Designing a minibinder against a gastropod CS domain-containing protein

The target is a CS domain-containing protein from Gastropoda.

Target sequence: MADFEVPVVTSEDIDLTTARVALVVTGLQITKGIFKKAKPKNGTVDVVFGERSFEVTAEIKGKNGVPKIYKQTIKKLPGLIDKDACTVDYKKDQVILTLKKEEEGSWAVQLSQSGLEQSDD

Starting binder sequence: SKESEEEREREIQKLESQIEFIEEQAERYLNKRNKYQSLLNFYIEISKKSGGSDPELMRKIKELEYYYQFYDMDYYNSKRQLKNLKREKALLQ

Predicted complex (target, then binder):
């Protein structure tokens, strides 16, 4: 069974249509370039968006050559998202998700009280 | 030992990443708080010019106060978390 580390995550309700998720992926290095979107330099990052969910899997090459695996799964977000409109951006040691809400609305209370994962059955 | 020093180095790197991350989030929360404070001041001034009894305007003011308070709390919590992380890092060094 492969071990993985769960990244530290924060979330922010940007506005009525957009939420931001930032994940700490220690060791992630990025390419830099004028007019180029940053991309992972030393590994892979896979993000799958569902109707109300996402999953991030990152495999980062460490200093000693041994890969470090990160995985974060959110099964129930505060609301539905438009899977095709969500985007992923990269920074040193971070993965940034921009979640586009399917319906306008504030997630601020839910995010402040419960974070990303909602326990409503 | 070599293994113990490598483990300590990994923990220090992890804390450094977390500290940088929380510093960035604290700045974002502060900017949001300042945004809501500015909006709140703006709507309070509009309310004063309108005599202070427009129910829709009062609802907006209460909403803005609510978001201001949430981001202010998030900012304060981020500052506390930073103190804790920096103390942990110092203990490893």
């Amino acid at each position: 069974m492969a071990d993985f580390e769960v990244p530290v995550v924060t979330s922010e309700d940007i506005d009525l249509t957009t939420a931001r998720v930032a994940l700490v992926v220690t060791g992630l290095q990025i390419t830099k370039g004028i007019f180029k979107k940053a991309k992972p330099k030393n590994g892979t990052v896979d993000v799958v968006f569902g109707e109300r969910s996402f999953e991030v899997t990152a495999e980062i090459k460490g200093k000693n050559g041994v890969p470090k695996i990160y995985k974060q799964t959110i099964k129930k977000l505060p609301g539905l998202i438009d899977k095709d409109a969500c985007t992923v951006d990269y920074k040193k040691d971070q993965v940034i998700l921009t979640l586009k809400k399917e319906e306008e609305g504030s997630w601020a209370v839910q995010l402040s009280q419960s974070g990303l994962e909602q326990s409503d059955d | 030992s070599k293994e113990s020093e490598e483990e300590r180095e990994r923990e220090i790197q992890k804390l450094e990443s977390q500290i940088e991350f929380i510093e960035e989030q604290a700045e974002r929360y502060l900017n949001k708080r300042n945004k809501y404070q500015s909006l709140l001041n703006f709507y309070i001034e509009i309310s004063k010019k309108s005599g202070g009894s427009d129910p829709e305007l009062m609802r907006k003011i209460k909403e803005l106060e609510y978001y201001y308070q949430f981001y202010d709390m998030d900012y304060y919590n981020s500052k506390r978390q930073l103190k804790n992380l920096k103390r942990e890092k110092a203990l490893l060094q």

All structures and binding effects described here come from computer prediction, not from experiments at the bench.

Problem, round 1: The starting binder, our first parent sequence, has no reliably modelled position on the target, so its contacts are unknown. What does F to R at position 21, in its first helix, do?

Solution: Computed binding goes down. Trading an oily ring for a positive charge leaves the placement uncertain, with no contacts to explain the drop.

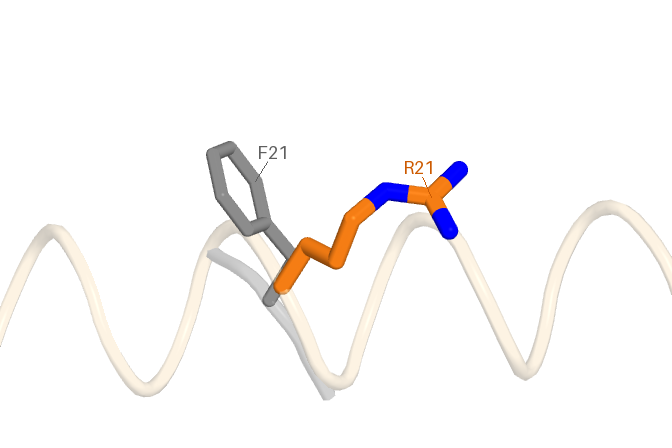
F to R at position 21, overlaid on the new pose, with the old side chain gray, the new one orange, and no target residue (blue in other close-ups) near enough to draw. Throughout, dashed lines are the polar contacts of just the one model drawn; the text goes by what most predictions agree on, which may be fewer bonds.

Problem, round 2: What about F to Y at position 21, which adds a hydroxyl to the ring?

Solution: This scores below the parent sequence, again without a trustworthy pose.

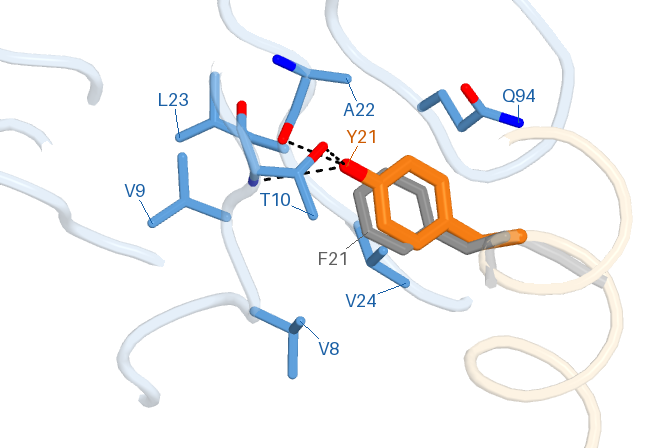
F to Y at position 21, with target V8, T10, A22, V24 and Q94.

Problem, round 3: What if F to Y at position 21 comes with Y to F at position 67, in the second helix?

Solution: The pair is predicted to diminish binding, and the binder remains unplaced.

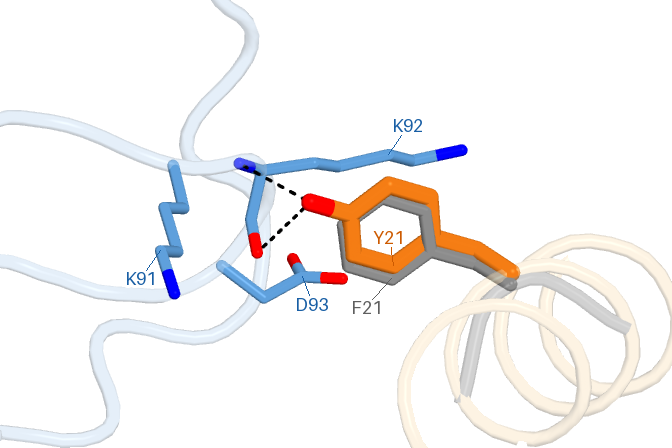
F to Y at position 21, overlaid on the new pose, with target K91, K92 and D93.

Problem, round 4: How does R to D at position 28, a charge reversal in the first helix, fare?

Solution: Computed binding falls. The model is too uncertain to show why.

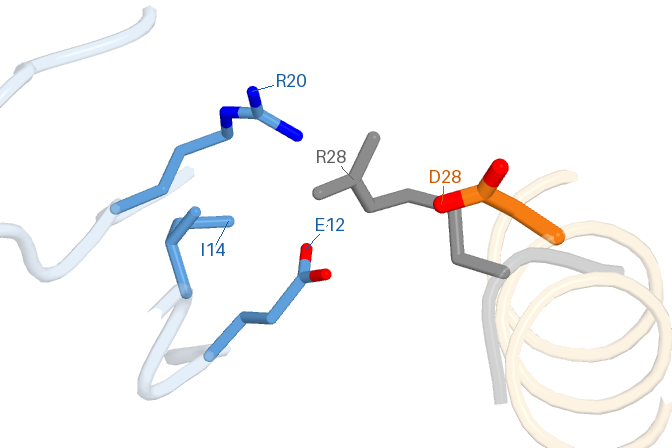
R to D at position 28, with target E12, I14 and R20.

Problem, round 5: What follows from E to R at position 20 plus R to I at position 28, both in the first helix?

Solution: The variant scores below the parent sequence and finds no dependable site.

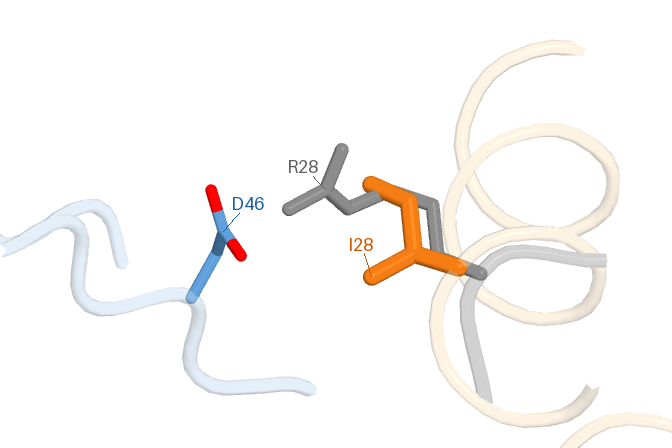
R to I at position 28, overlaid on the new pose, with target D46.

Problem, round 6: And R to I at position 28 with nearby E to S at position 24?

Solution: Removing both charges is predicted to diminish binding, with the pose still unresolved.

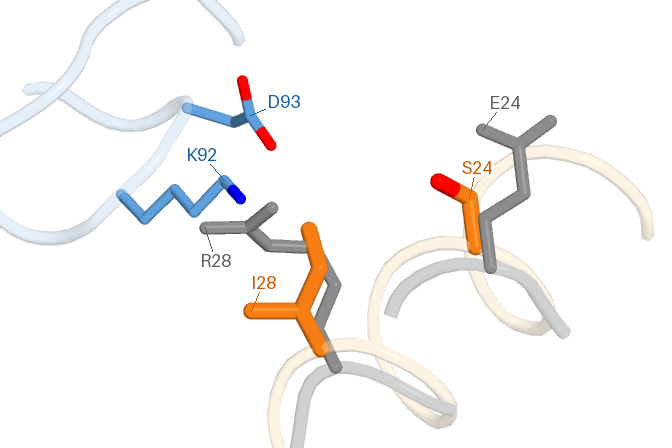
R to I at position 28 and E to S at position 24, overlaid on the new pose, with target K92 and D93.

Problem, round 7: What do Y to D at position 66 and F to Y at position 70, a turn apart on the second helix, do together?

Solution: Computed binding goes up, a credible pose appears, and this becomes the parent sequence. Binder D66 rests against target V109. Binder Y70 hydrogen bonds to the backbone of target S11, E12 and D13 and touches A108, L111 and S112 in a target helix. These contacts may anchor the binder, though neither mutation can be credited alone.

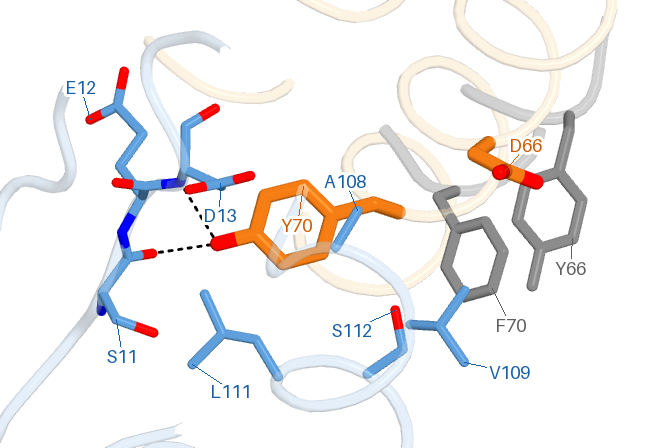
Y to D at position 66 and F to Y at position 70, with target S11 to D13, A108, V109, L111 and S112.

Problem, round 8: Binder Q81, in the second helix, just grazes target V8. What does Q to N at position 81 do?

Solution: Computed binding is essentially unchanged, and the parent sequence stays. The shorter N81 makes no lasting contact, and binder S17 loses its hydrogen bond to target D93. Position 81 seems peripheral.

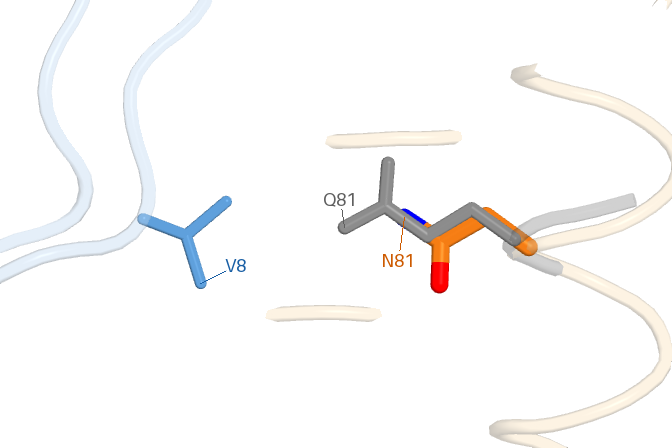
Q to N at position 81, with target V8.

Problem, round 9: Binder S17 hydrogen bonds to target T26 and D93, and binder Y67 to target D13 and the D15 backbone, while also touching S106 and A108. What about S to A at position 17 with Y to M at position 67?

Solution: Computed binding drops sharply, and the pose becomes unreliable. Each mutation removes a hydrogen-bonding hydroxyl, so either could contribute.

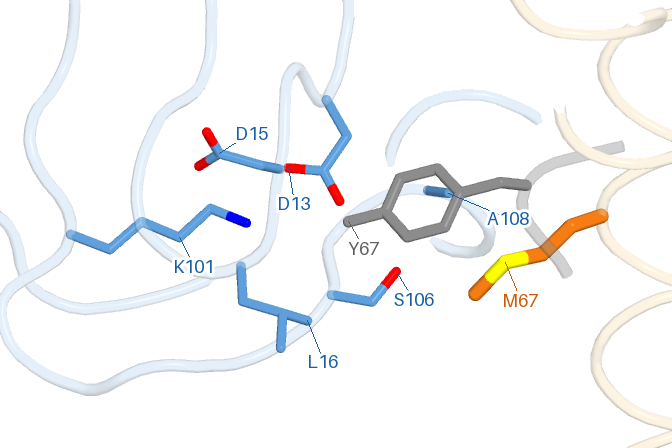
Y to M at position 67, with target D13, D15, S106 and A108.

Problem, round 10: Binder F21 lies against target V8, T10, A22, V24 and Q94. Binder E24 forms a salt bridge with target K91 and a hydrogen bond with Q94. What happens with F to L at position 21 and E to L at position 24?

Solution: The pair scores far below the parent sequence and cannot be placed with confidence. Losing a broad ring and a charge pair together probably undermines the first helix's grip.

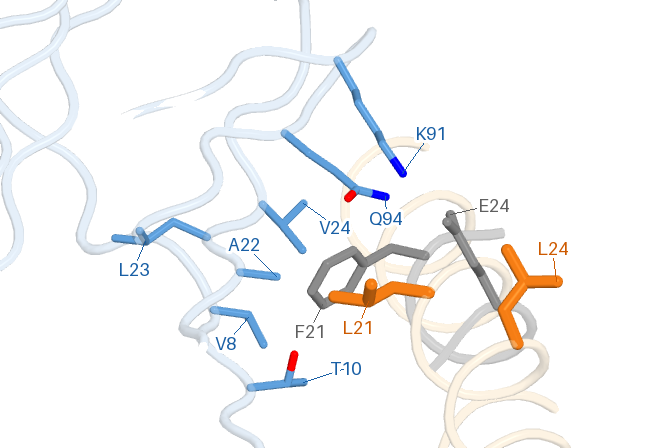
F to L at position 21 and E to L at position 24, with target V8, T10, A22, V24, K91 and Q94.

Problem, round 11: Binder Y70 hydrogen bonds to the target backbone from S11 to D13 and touches A108, L111 and S112. How does Y to L at position 70 fare?

Solution: It is predicted to boost binding greatly and becomes the parent sequence. L70 gives up the hydrogen bonds but keeps the contacts with the target helix. At target E12, a contact from binder Y29 appears and a salt bridge from binder K32 disappears. Compact, nonpolar leucine may fit this helix better than a bulky ring whose hydroxyl must shed water.

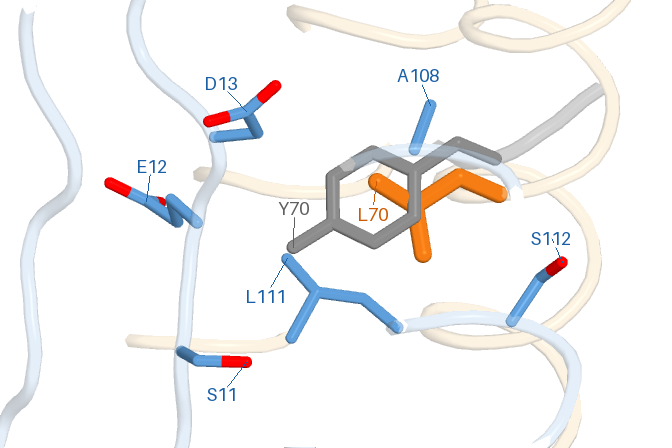
Y to L at position 70, with target S11 to D13, A108, L111 and S112.

Problem, round 12: Binder Y67 now hydrogen bonds to target D13 and S106 and leans on A108. What does Y to M at position 67 do alone?

Solution: Computed binding goes down steeply. M67 only brushes target A108, and binder D66 and L70 lose target V109 and L111, respectively. Despite a few gains elsewhere, the second helix apparently needs tyrosine's ring and hydroxyl to stay well seated.

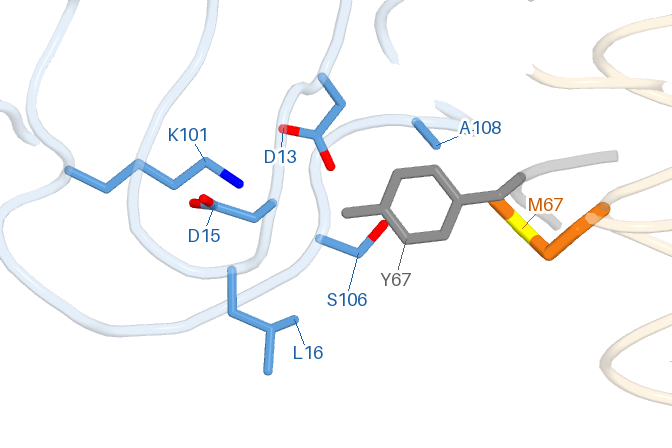
Y to M at position 67, with target D13, S106 and A108.

Problem, round 13: Binder Y67 bonds to target D13 and S106, and binder L70 touches target A108, L111 and S112. What if Y to M at position 67 joins L to Y at position 70?

Solution: The result scores far below the parent sequence, with no dependable pose. It differs from the round 7 design only by M67, suggesting that this mutation was enough to unsettle round 9.

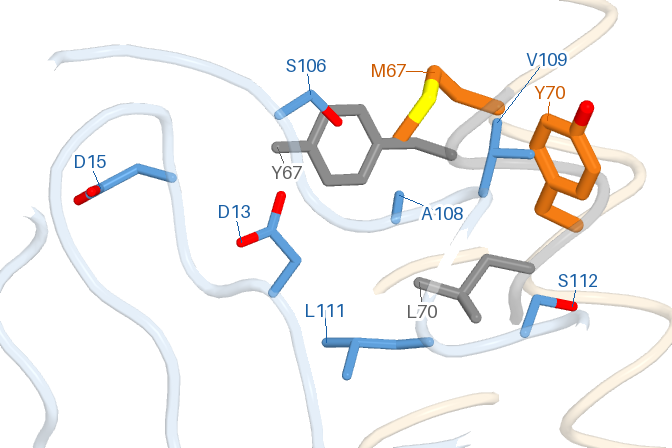
Y to M at position 67 and L to Y at position 70, with target D13, S106, A108, L111 and S112.

Problem, round 14: Binder F21 spans target V8, T10, A22, V24 and Q94. What about F to L at position 21 by itself?

Solution: This is predicted to diminish binding. L21 reaches only target A22 and Q94, and the binder shifts. Its Q13 picks up target T26 and D93, while its S17 loses T26 and its E24 loses the hydrogen bond to Q94. Leucine seems too small to cover this patch.

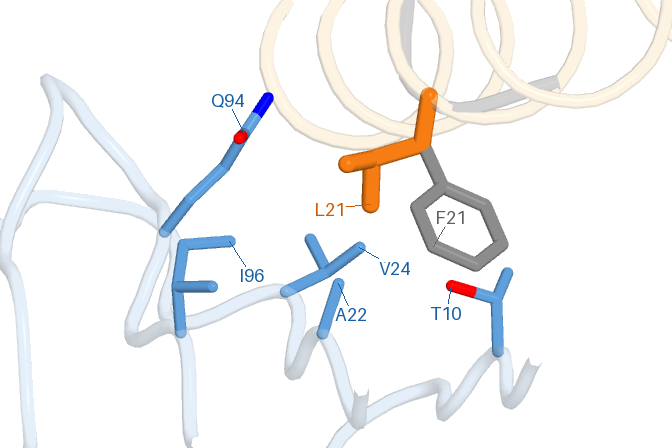
F to L at position 21, overlaid on the new pose, with target T10, A22, V24 and Q94.

Problem, round 15: Binder E63, in the second helix, skims target L16, and binder L70 meets target A108, L111 and S112. What do E to D at position 63 and L to Y at position 70 do?

Solution: Computed binding plunges, and the placement becomes uncertain. Y70 already scored far below L70 but held a pose in round 7, so D63 may add a cost that its predecessor's faint contact does not explain.

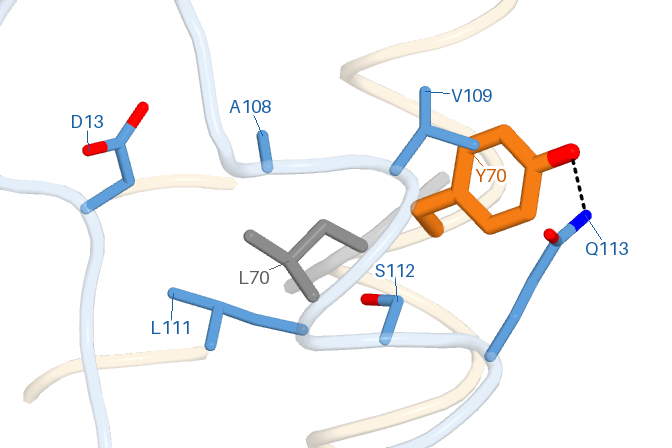
L to Y at position 70, with target D13, A108, L111 and S112.

Problem, round 16: Binder I22, in the first helix, lightly contacts target V8 and T10, while binder Y67 bonds to target D13 and S106. How does I to F at position 22 fare with Y to M at position 67?

Solution: It scores below the parent sequence. F22 settles against target V8, while M67 keeps only target A108. The drop is smaller than with M67 alone, so the larger ring may partly compensate.

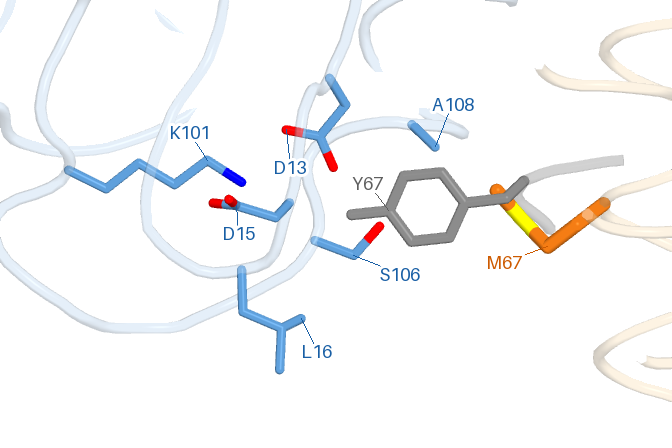
Y to M at position 67, with target D13, S106 and A108.

Problem, round 17: Binder Y29, in the first helix, hydrogen bonds to the target S11 backbone and touches E12, while binder L70 sits on the target helix. What about Y to F at position 29 with L to Y at position 70?

Solution: Together they are predicted to diminish binding severely. F29 keeps target E12 but loses the hydrogen bond. Y70 touches target E12, D13 and A108 but leaves L111 and S112, and binder Q25 loses target T10. Given round 11, Y70 probably accounts for much of the loss.

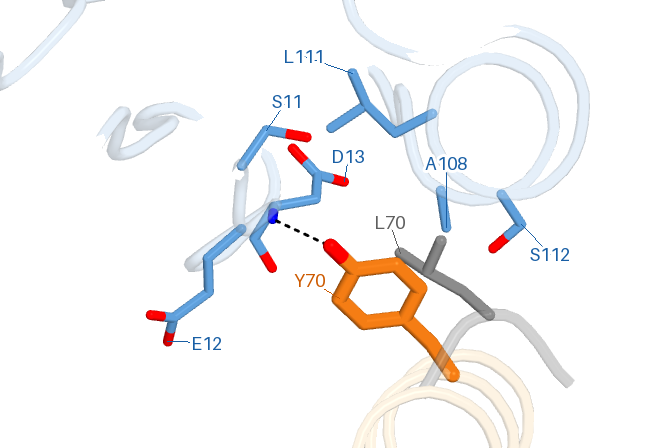
L to Y at position 70, with target S11 to D13, A108, L111 and S112.

Problem, round 18: Binder Y29 offers its hydroxyl to the target S11 backbone. What does Y to F at position 29 do alone?

Solution: Computed binding goes down. F29 touches target T10 and E12, but that evidently does not make up for the missing hydrogen bond.

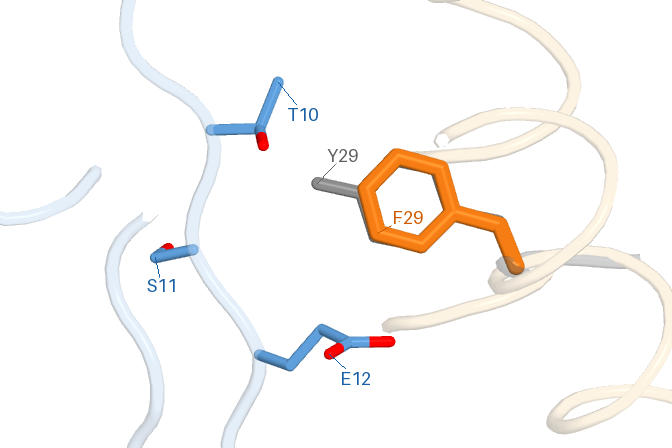
Y to F at position 29, with target T10, S11 and E12.

The best design comes from round 11. It carries Y to D at position 66 and F to L at position 70, has a confidently modelled interface, and scores far above the start.

Final binder sequence: SKESEEEREREIQKLESQIEFIEEQAERYLNKRNKYQSLLNFYIEISKKSGGSDPELMRKIKELEDYYQLYDMDYYNSKRQLKNLKREKALLQ

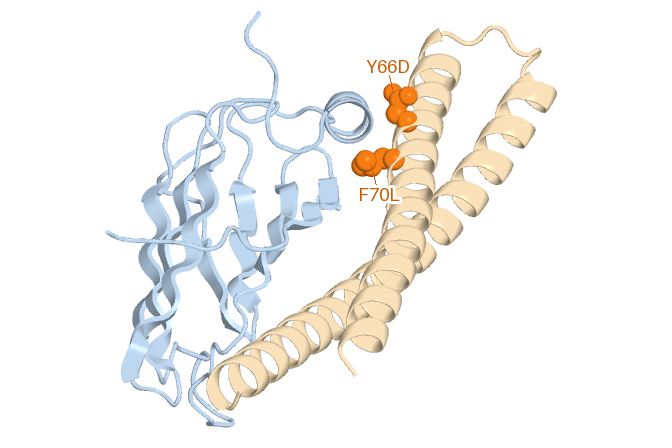
The final complex, with the target pale blue, the binder pale orange and the mutated side chains as orange spheres.

On the binder's first helix, the predictions favor phenylalanine at 21, covering the largely nonpolar patch around target V8, A22 and V24, and tyrosine at 29, bonding to the target S11 backbone. Polar side chains surround the patch, though their individual worth is less certain: binder K14, E24 and R28 pair with the opposite charges of target E5, K91 and E12, respectively, while binder S17 bonds to target T26 and D93, and binder Q25 to target T10 and R20.

On the second helix, they favor tyrosine at 67, reaching target D13 and S106, and compact leucine at 70, against target A108, L111 and S112. Binder D66 sits beside target V109 but was never tested alone. The predictions argue against shrinking binder F21, removing the hydroxyl at 29, or putting methionine at 67 or tyrosine at 70. Hydrogen bonds appear valuable at 29 and 67, whereas a nonpolar fit seems to matter more at 70.